The target is phosphoribosylformylglycinamidine cyclo-ligase from Gammaproteobacteria, possibly a single domain of it, and the binder is a nanobody. Residues are numbered sequentially along each chain as shown.

Target sequence: MKKNKNRLTYKKSGVDIAKASSLISVLKDKRKRSGVLSGIGGFASLFAIDNKKYKNPVIVCGTDGVGTKLKLATLLNQHNSIGQDLLAMCVNDVITTGADPILFLDYLATGSINLKIHKTVLKGIKSACDKHNFILIGGETAEMPGMYSKNDYDLAGFCVGLVDKKNILIKKM

Starting nanobody: QVQLVESGGGLVQVGGSLRLSCVVSGSDSNLLYVGWYRQAPGKRREMVADIDFLDRTEYAGSVKGRFTISRDNAKKTSYLQMNNVKPEDTGVYYCRLLRGGDYWGQGTQVTVSS

The predicted pose of the binder on its target:
């Protein structure tokens, strides 16, 4: 299949396709990642579980949003740590079950794409994933004028982890 | 199989310092969450300090400013530096690892004498 009108490279949503494409380019990863069958650029993210490592695998999911910290980041014009904060919230929820964090997906929505700010946010997510060998396997960037004001953005994340059933922490919380 | 072994406990005078180590074997992966807990006789096990995968740390109020947790992923080891120790720091200290399971060490005794 090929580089045609239906080929997608990390879900592009919104009014300015050129800005969305430029923004997603900071997420490109040319490395072949073990287990990844379809990553950024597919309709869905596909990951093959290592059956030698996880004989009885349990999928563990964590999701969170950055919340009111986004207002502070916008007020101070300081966006370099927001991606790392998002990763911490999502991934630590998975870790507390005993699971190995494996995959991460992000959702960024904004009234208008600002390449400087939003590239900084996405680079933060990508670099934190790379540092810990978590796979940023997919996500979405949406430009939604009328739902968000021009200078607002919202950021959420989704971590998927794996743990062998015998090793899971049940009812620890 | 993942195993945790604490060491470095012993007798220490009030105001002194002690460094505990927790060596993790049986895993090739980075340590993600490491916690240090303690249990005095007749009391519940309590969190003393922990460190997450981003090196963010939290401390119990009773040890903040005196204890420092750290991690060396190359050595698969966590450290608890205990400074300016007090009698109430006496107890058995355990390390805890969350990585593909929940693992605890056997503990190391710390005794603070006046």
């Amino acid at each position: 299949m090929k580089k045609n009108k239906n080929r997608l490279t990390y879900k592009k949503s919104g009014v300015d396709i050129a800005k969305a494409s430029s923004l997603i380019s900071v997420l490109k990863d040319k490395r072949k990642r073990s287990g990844v069958l379809s990553g950024i650029g597919g309709f869905a993210s596909l990951f093959a579980i290592d059956n030698k490592k996880y004989k009885n695998p349990v999928i563990v999911c964590g999701t969170d949003g950055v919340g009111t910290k986004l207002k502070l980041a916008t007020l101070l014009n300081q966006h370099n740590s927001i991606g790392q904060d998002l990763l911490a919230m999502c991934v630590n929820d998975v870790i507390t079950t005993g699971a190995d964090p494996i995959l991460f997906l992000d959702y960024l929505a904004t009234g208008s794409i600002n390449l400087k700010i939003h590239k900084t946010v996405l680079k933060g997510i990508k670099s934190a994933c790379d540092k810990h060998n978590f796979i940023l396997i997919g996500g979405e960037t949406a430009e939604m004028p009328g739902m968000y004001s021009k200078n607002d953005y919202d950021l959420a994340g989704f971590c998927v982890g794996l743990v062998d059933k015998k090793n899971i922490l049940i009812k620890k919380m | 199989q993942v195993q945790l072994v604490e060491s470095g406990g012993g007798l220490v005078q009030v105001g002194g310092s002690l460094r505990l180590s927790c060596v993790v074997s049986g895993s090739d992966s980075n340590l993600l969450y490491v916690g240090w807990y303690r249990q005095a006789p007749g009391k519940r096990r309590e969190m003393v300090a922990d460190i997450d995968f981003l090196d963010r740390t939290e401390y119990a109020g009773s040890v903040k400013g005196r204890f420092t947790i750290s991690r060396d992923n190359a050595k698969k080891t966590s450290y608890l530096q205990m400074n300016n120790v007090k009698p109430e720091d006496t107890g058995v200290y355990y390390c805890r690892l969350l990585r593909g399971g929940d693992y605890w060490g056997q503990g190391t005794q710390v005794t603070v004498s006046s």

Every structure and every binding outcome described here is computed, not measured, and should be read as a model's prediction rather than an experimental finding.

## Mutant 1: R96L + R99K

The starting design is the first current lead, and both mutations fall in its CDR3. R96 only grazes the target's L169, while R99 forms a salt bridge with the target's D100. The double mutant is predicted to bind about as tightly as the starting design, which remains the current lead. L96 finds no steady partner, and K99 keeps only a loose approach to the target's G98 and D100. Elsewhere, the binder's Y33 now packs on I95, while L32 and F53 lose their contacts with that same residue. These small gains and losses may roughly cancel.

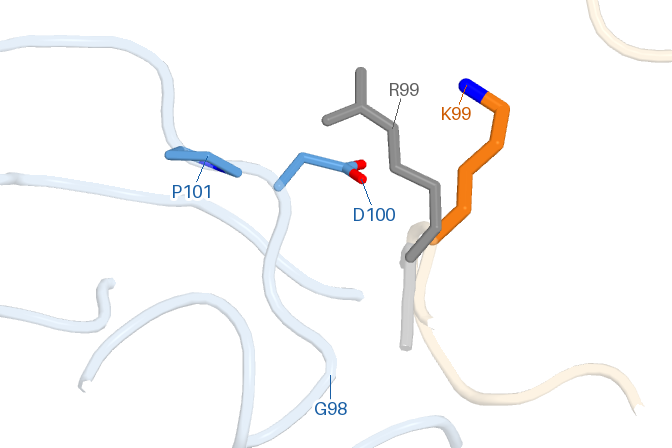
Close-up of R99K, with the old side chain in gray, the new one in orange and the target's G98, D100 and P101 in blue. Each close-up shows one of several predicted models, with close polar atoms joined by dashes; only those that persist from model to model count as bonds in the text.

## Mutant 2: L98W + G100S

Both mutations are again in CDR3. L98 packs on the target's I95 and T96. G100 hydrogen-bonds through its backbone to the backbone of the target's G98 and to the target's D100 and N167. This mutant is predicted to bind more tightly than the starting design and becomes the current lead. W98 covers the same two residues with a larger aromatic surface. S100 keeps all the backbone bonds and adds a side-chain hydrogen bond to the target's D100. The binder's Y33 also gains packing on N92, I95 and T96, although R99 loses its salt bridge. The added surface and the added hydrogen bond are both plausible causes, and the pair cannot be separated.

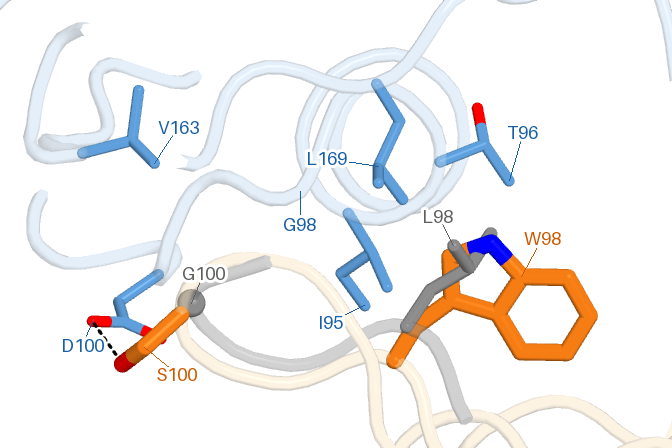
Close-up of L98W and G100S beside the target's I95, T96, G98, D100, V163 and L169.

## Mutant 3: L32Y + F53I

L32, in CDR1, packs on the target's I95, P101, H132 and F134. F53, in CDR2, packs on L87, A88, V91, H132 and F134, and its backbone hydrogen-bonds to H132. With both replaced, the binder is predicted to bind far more weakly, so the current lead is unchanged. The model no longer places the nanobody with any confidence, so there are no new contacts to read. One possible reason is that tyrosine brings extra bulk and a polar hydroxyl to a mostly greasy site that held leucine. The share owed to F53I is unknown.

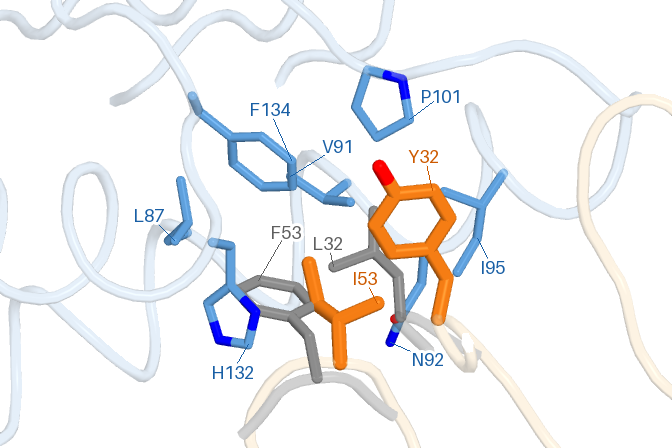
Close-up of L32Y and F53I beside the target's L87, V91, N92, I95, P101, H132 and F134.

## Mutant 4: D52A + F53M + R56L + G101H

Three mutations sit in CDR2 and one in CDR3. D52 hydrogen-bonds to the target's N92 and packs on it, F53 fills the greasy patch described above, and R56 packs on A88. G101 pairs backbone to backbone with the target's G98. The quadruple mutant is predicted to bind far more weakly, and the current lead stands. The whole pose shifts. A52 and L56 make only marginal contact, M53 keeps part of the packing, and H101 has no steady partner. W98 leaves I95 and T96 for L169, while R99 regains its salt bridge with the target's D100. A bulky histidine in place of glycine may disturb the backbone pairing, but four simultaneous changes leave the blame shared.

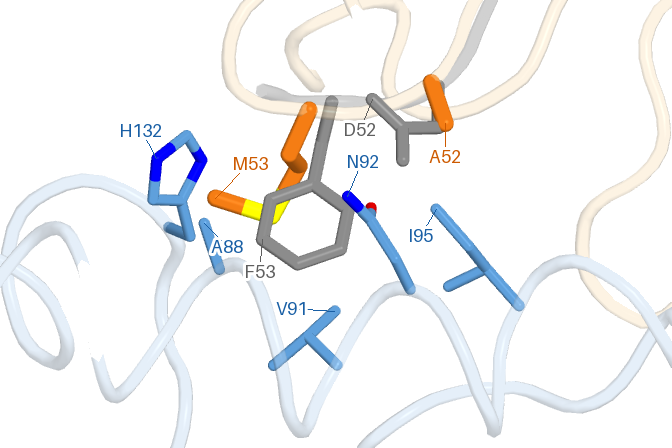
Close-up of D52A and F53M, with the old binder laid onto the new pose, beside the target's A88, V91, N92, I95 and H132.

## Mutant 5: D52R + R96A + W98L + D102V

D52 holds the target's N92, and W98 packs on I95 and T96. D102 packs on L169, while R96 passes near L169 and M173 without settling on either. The mutant is predicted to bind about as tightly as the current lead, which is kept. R52 trades the hydrogen bond for packing on N92 and T96, L98 packs on T96 and L169, and V102 stays on L169. A96 touches nothing steadily. The binder's R56 gains a salt bridge with the target's D85, which may help offset the smaller side chain at position 98.

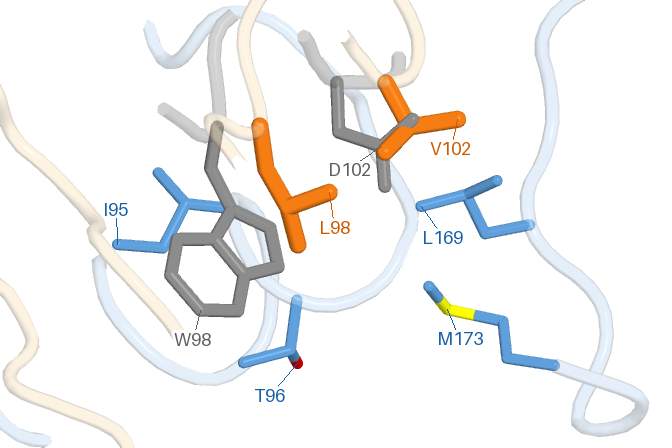
Close-up of W98L and D102V beside the target's I95, T96, L169 and M173.

## Mutant 6: Y33Q + R96I

Y33, in CDR1, packs on the target's N92, I95 and T96, whereas R96 has no firm contact. The pair is predicted to bind far more weakly, and the current lead does not change. No trustworthy placement of the binder survives. Glutamine offers less greasy surface to I95 than tyrosine does, which may matter here, though R96I cannot be excluded as a contributor.

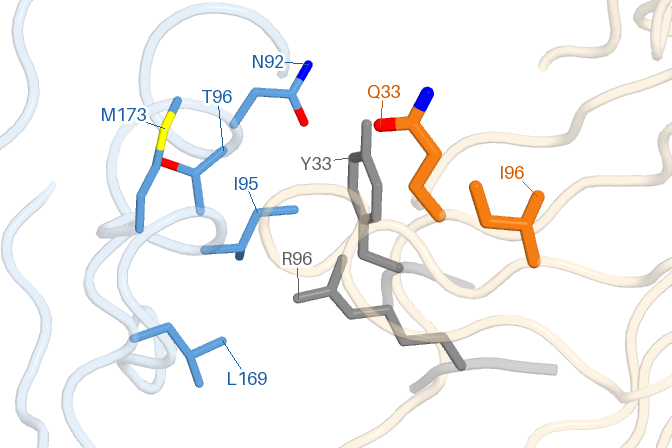
Close-up of Y33Q and R96I beside the target's N92, I95, T96, L169 and M173.

## Mutant 7: N30Y + Y33Q + R56T + D102L

Y33Q appears again with new companions. N30 lies near the target's K131 and H132 with little real contact, R56 packs on A88, and D102 packs on L169. This combination, too, is predicted to bind far more weakly than the current lead, which is retained. The modelled pose is again unreliable. Y33Q is common to this mutant and the previous one, which makes it a suspect, but neither isolates it.

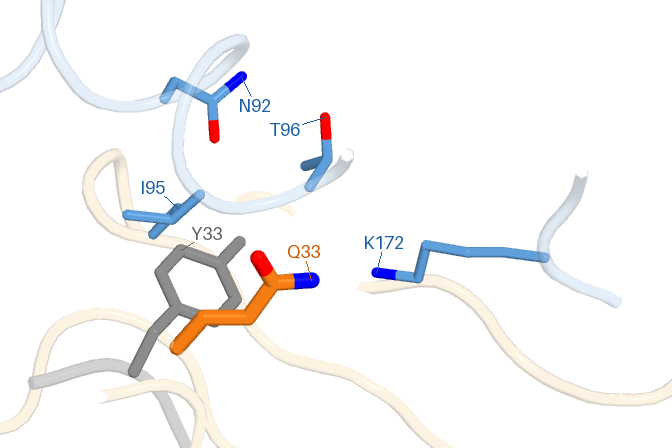
Close-up of Y33Q beside the target's N92, I95, T96 and K172.

## Mutant 8: R99K + S100D

R99 makes only slight contact with the target's G98 and D100. S100 contributes its backbone bonds to G98, D100 and N167, plus the side-chain bond to D100. Predicted binding is about equal to that of the current lead, which stays in place. The binder's D100 keeps the backbone bonds, packs on the target's Y54, and adds side-chain hydrogen bonds to N167 and to the backbone of D164. It also sits close to the target's own D100, while K99 lies near the target's K53. The new hydrogen bonds may be paid for by these two encounters between like charges.

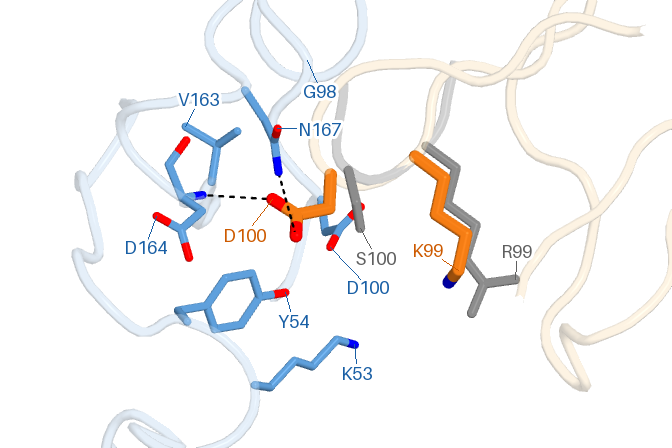
Close-up of R99K and S100D beside the target's K53, Y54, G98, D100, V163, D164 and N167.

## Mutant 9: F53Y + R96K

F53 packs against the target's L87, A88, V91, H132 and F134, and R96 remains a peripheral residue. The mutant is predicted to bind far more weakly, leaving the current lead as it was. The model gives no dependable pose. Tyrosine differs from phenylalanine only by a hydroxyl, and a polar group pressed against L87, A88 and V91 is a plausible penalty. R96K changes a residue with little contact, but its effect is not tested alone.

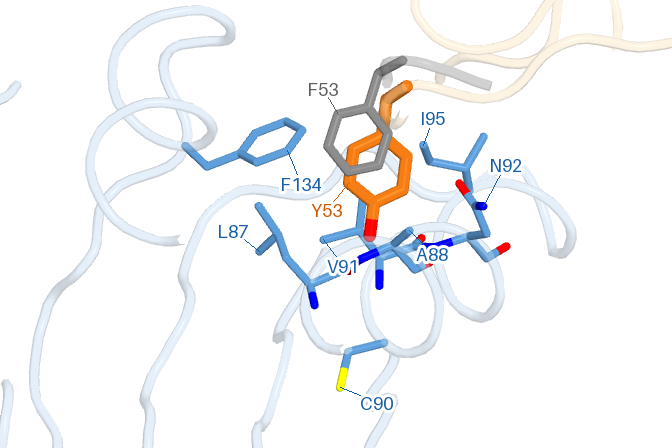
Close-up of F53Y, with the variant laid onto the earlier design's pose, beside the target's L87, A88, C90, V91, N92, I95 and F134.

## Mutant 10: L54F + R56I

Both residues are in CDR2, at the edge of the helix that carries the target's Q84 and A88. L54 packs on Q84 and R56 on A88. Together the mutations are predicted to weaken binding greatly, and the current lead holds. The binder cannot be placed confidently. The larger phenylalanine ring may not fit at position 54, but the contacts do not show which change is responsible.

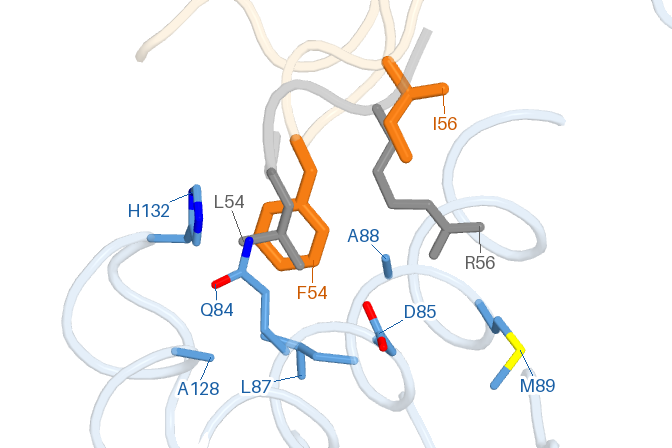
Close-up of L54F and R56I beside the target's Q84, D85, L87, A88, M89, A128 and H132.

## Mutant 11: Y33L + D52M + W98L + D102E

Y33 and W98 both pack on the target's I95 and T96, with Y33 also reaching N92. D52 bonds to N92, and D102 packs on L169. This mutant is predicted to bind more weakly than the current lead, which is kept, though the loss is not among the largest. L33 holds I95 and T96, M52 packs on N92 without the hydrogen bond, L98 packs on T96 and L169, and E102 stays on L169. The binder's R56 also gains a salt bridge with D85. Replacing two aromatic residues with leucine reduces the surface available for packing, which may outweigh that gain.

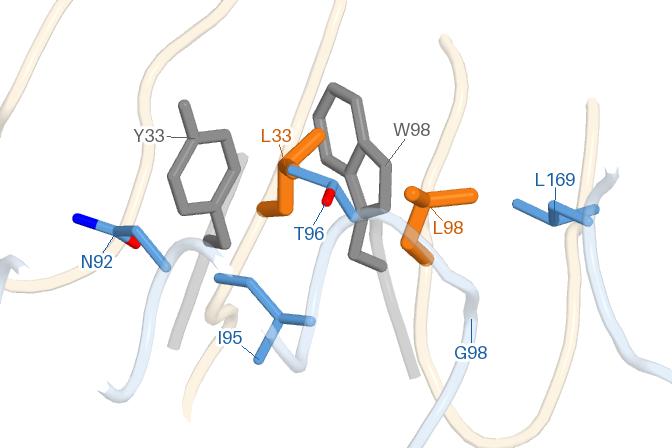
Close-up of Y33L and W98L beside the target's N92, I95, T96, G98 and L169.

## Mutant 12: Y33L + R56Q

Y33 packs on the target's N92, I95 and T96, and R56 packs on A88. The pair is predicted to bind about as tightly as the current lead, which remains. L33 keeps only I95, and Q56 makes slight contact with A88 and N92. Leucine, being greasy, can still serve I95, which may be why so little changes.

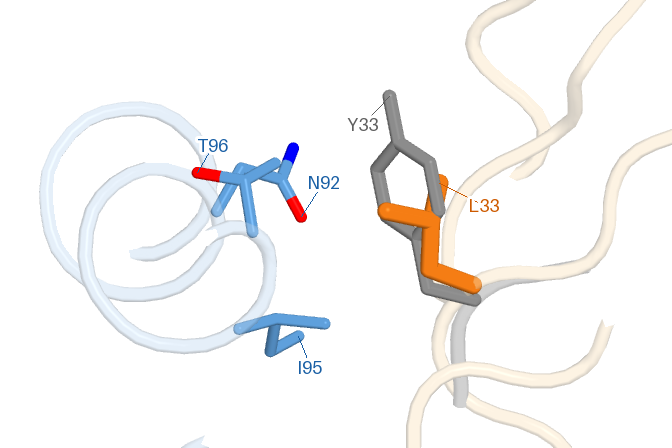
Close-up of Y33L beside the target's N92, I95 and T96.

## Mutant 13: D52W + W98F

D52 bonds to and packs on the target's N92, while W98 packs on I95 and T96. Predicted binding is again level with the current lead, so nothing is carried forward. W52 spreads over N92, I95 and T96, taking over the contacts that Y33 loses. F98 packs on I95 and L169, and R99 regains its salt bridge with the target's D100. One aromatic residue seems to stand in for another, with no net benefit.

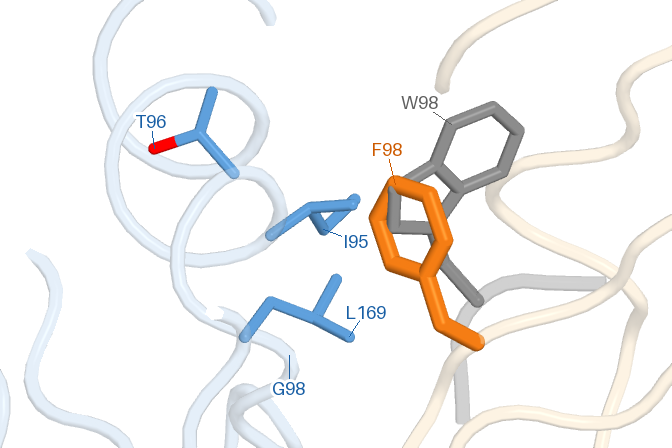
Close-up of W98F beside the target's I95, T96, G98 and L169.

## Mutant 14: Y33K + D102E

Y33 packs on the target's N92, I95 and T96, and D102 packs on L169. The double mutant is predicted to bind more tightly and becomes the current lead. K33 packs only on I95, E102 stays on L169, and the binder's F53 gains packing on N92. These contacts do not clearly explain the improvement, and neither mutation can be credited alone.

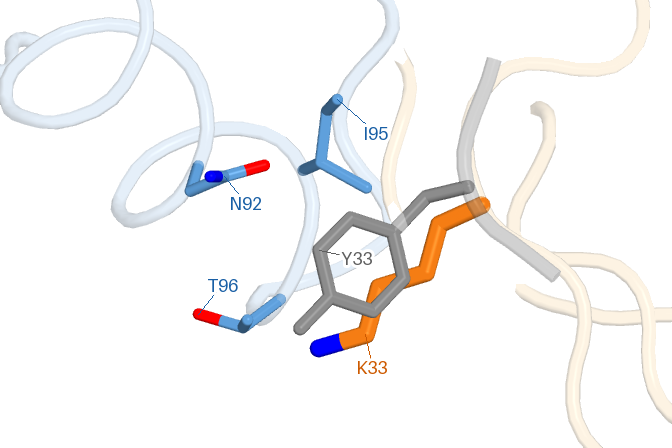
Close-up of Y33K beside the target's N92, I95 and T96.

## Mutant 15: D52M + F53L + L54P + R99S

D52 bonds to the target's N92, and F53 packs on L87, A88, V91, N92, H132 and F134. L54 packs on Q84 and A88, while R99 has only slight contact with G98 and D100. The quadruple mutant is predicted to bind more tightly than its predecessor and takes over as the current lead. M52 packs on N92. L53 packs on A88, V91, I95 and H132, and its backbone hydrogen-bonds to N92. P54 keeps Q84, and S99 is as peripheral as R99 was. The binder's N30 gains a hydrogen bond to H132, K33 gains one to T96, and W98 adds packing on L169. These extra contacts fit the prediction, but the four mutations cannot be ranked.

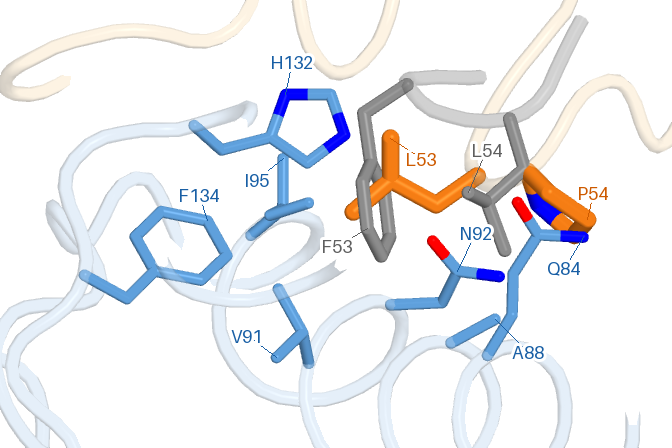
Close-up of F53L and L54P beside the target's Q84, A88, V91, N92, I95, H132 and F134.

## Mutant 16: L32T + L53F

L32 packs on the target's I95, P101, H132 and F134. L53 packs on A88, V91, I95 and H132 and has its backbone bond to N92. The pair is predicted to bind more weakly, and the current lead stays. T32 retains only I95, whereas F53 packs on L87, A88, V91, H132 and F134 and keeps the backbone bond. N30 loses its bond to H132, and W98 loses L169. Threonine is smaller and more polar than leucine, which could account for the lost packing in CDR1.

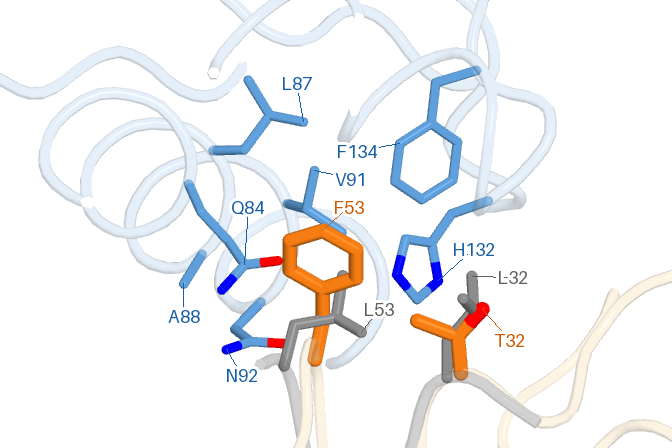
Close-up of L32T and L53F beside the target's Q84, L87, A88, V91, N92, H132 and F134.

## Mutant 17: L53R + P54I + W98D + S99A

L53 sits in the greasy patch, P54 packs on the target's Q84, and W98 packs on I95, T96 and L169. S99 is peripheral. The mutant is predicted to bind far more weakly, so the current lead is retained. No pose can be relied on. Two charged side chains, R53 and D98, replace greasy ones facing largely nonpolar residues, a likely but unseparated cause.

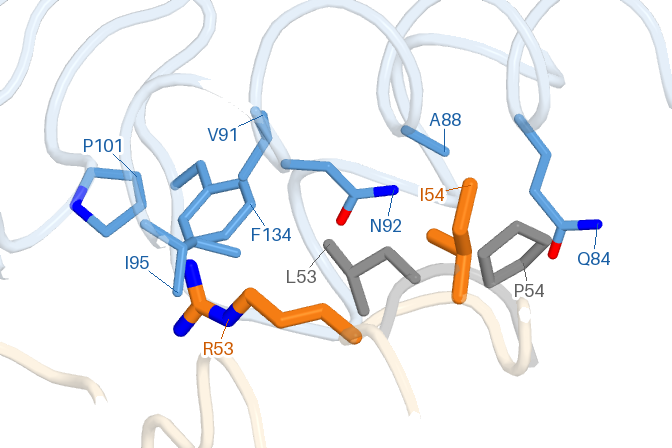
Close-up of L53R and P54I, with the variant laid onto the earlier design's pose, beside the target's Q84, A88, V91, N92, I95, P101 and F134.

## Mutant 18: L53V + S100F

L53 packs on the target's A88, V91, I95 and H132. S100 bonds through its backbone to G98, D100 and N167, and through its side chain to D100. This mutant is predicted to bind far more weakly and does not displace the current lead. The modelled placement is lost. Phenylalanine is much larger than serine and cannot replace its side-chain hydrogen bond, though the shorter V53 may also contribute.

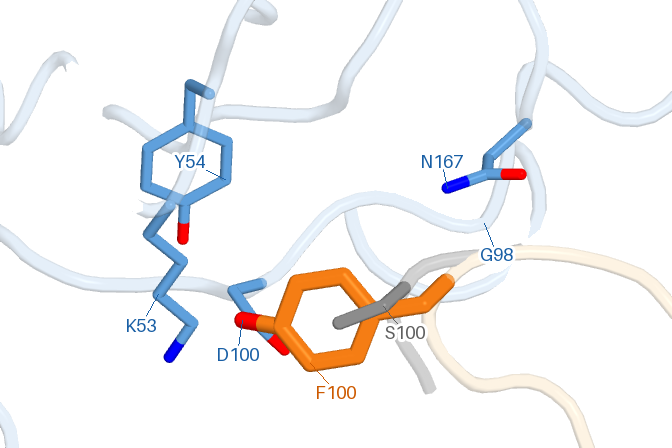
Close-up of S100F beside the target's K53, Y54, G98, D100 and N167.

## Final design

The best design overall is mutant 15, which carries Y33K, D52M, F53L, L54P, L98W, R99S, G100S and D102E relative to the start. It is predicted to bind far more tightly than the starting nanobody, and its modelled interface is confident.

Final nanobody: QVQLVESGGGLVQVGGSLRLSCVVSGSDSNLLKVGWYRQAPGKRREMVADIMLPDRTEYAGSVKGRFTISRDNAKKTSYLQMNNVKPEDTGVYYCRLWSSGEYWGQGTQVTVSS

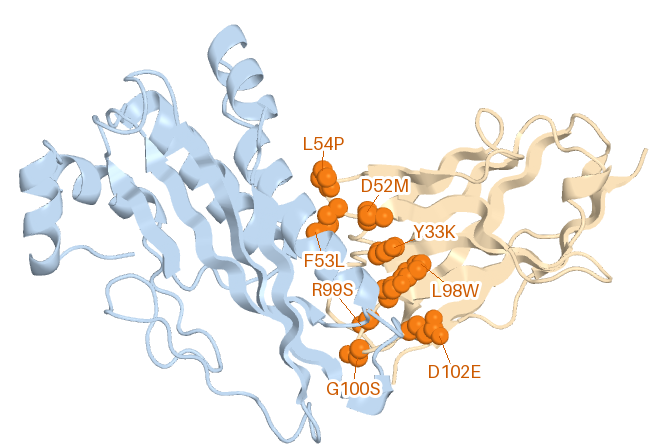
The whole final complex, with the target in pale blue, the binder in pale orange and the side chains that differ from the start as orange spheres.

## What this target wants from a binder

The predictions favor a greasy center ringed by hydrogen bonds. Binder position 53 faces the target's A88, V91, I95 and H132, and leucine or phenylalanine serves there. Isoleucine, methionine, valine, tyrosine and arginine all appear in mutants with large predicted losses, though never alone. Position 32 favors leucine against I95, P101, H132 and F134; the mutants with threonine or tyrosine there fare worse.

Position 98 favors a broad tryptophan over I95, T96 and L169. Phenylalanine and leucine are tolerated in some combinations, while aspartate appears only in a failed one. Positions 100 and 101 sit against G98, D100 and N167, where backbone hydrogen bonds matter. Small residues suit them, with serine at 100 adding a bond to D100, and bulky phenylalanine or histidine is best avoided.

Around this core, position 33 accepts lysine, tyrosine or leucine against I95, but glutamine is present in two large losses. Position 52 is flexible as long as it keeps contact with N92, and methionine serves in the final design. Position 54 favors proline or leucine near Q84 over phenylalanine or isoleucine, with the doubt that comes from grouped mutations. Position 102 needs to reach L169, which aspartate, glutamate and valine all do. Positions 96 and 99 make little steady contact in the later leads, so they offer less to gain, and the salt bridge from R99 to D100 appears dispensable.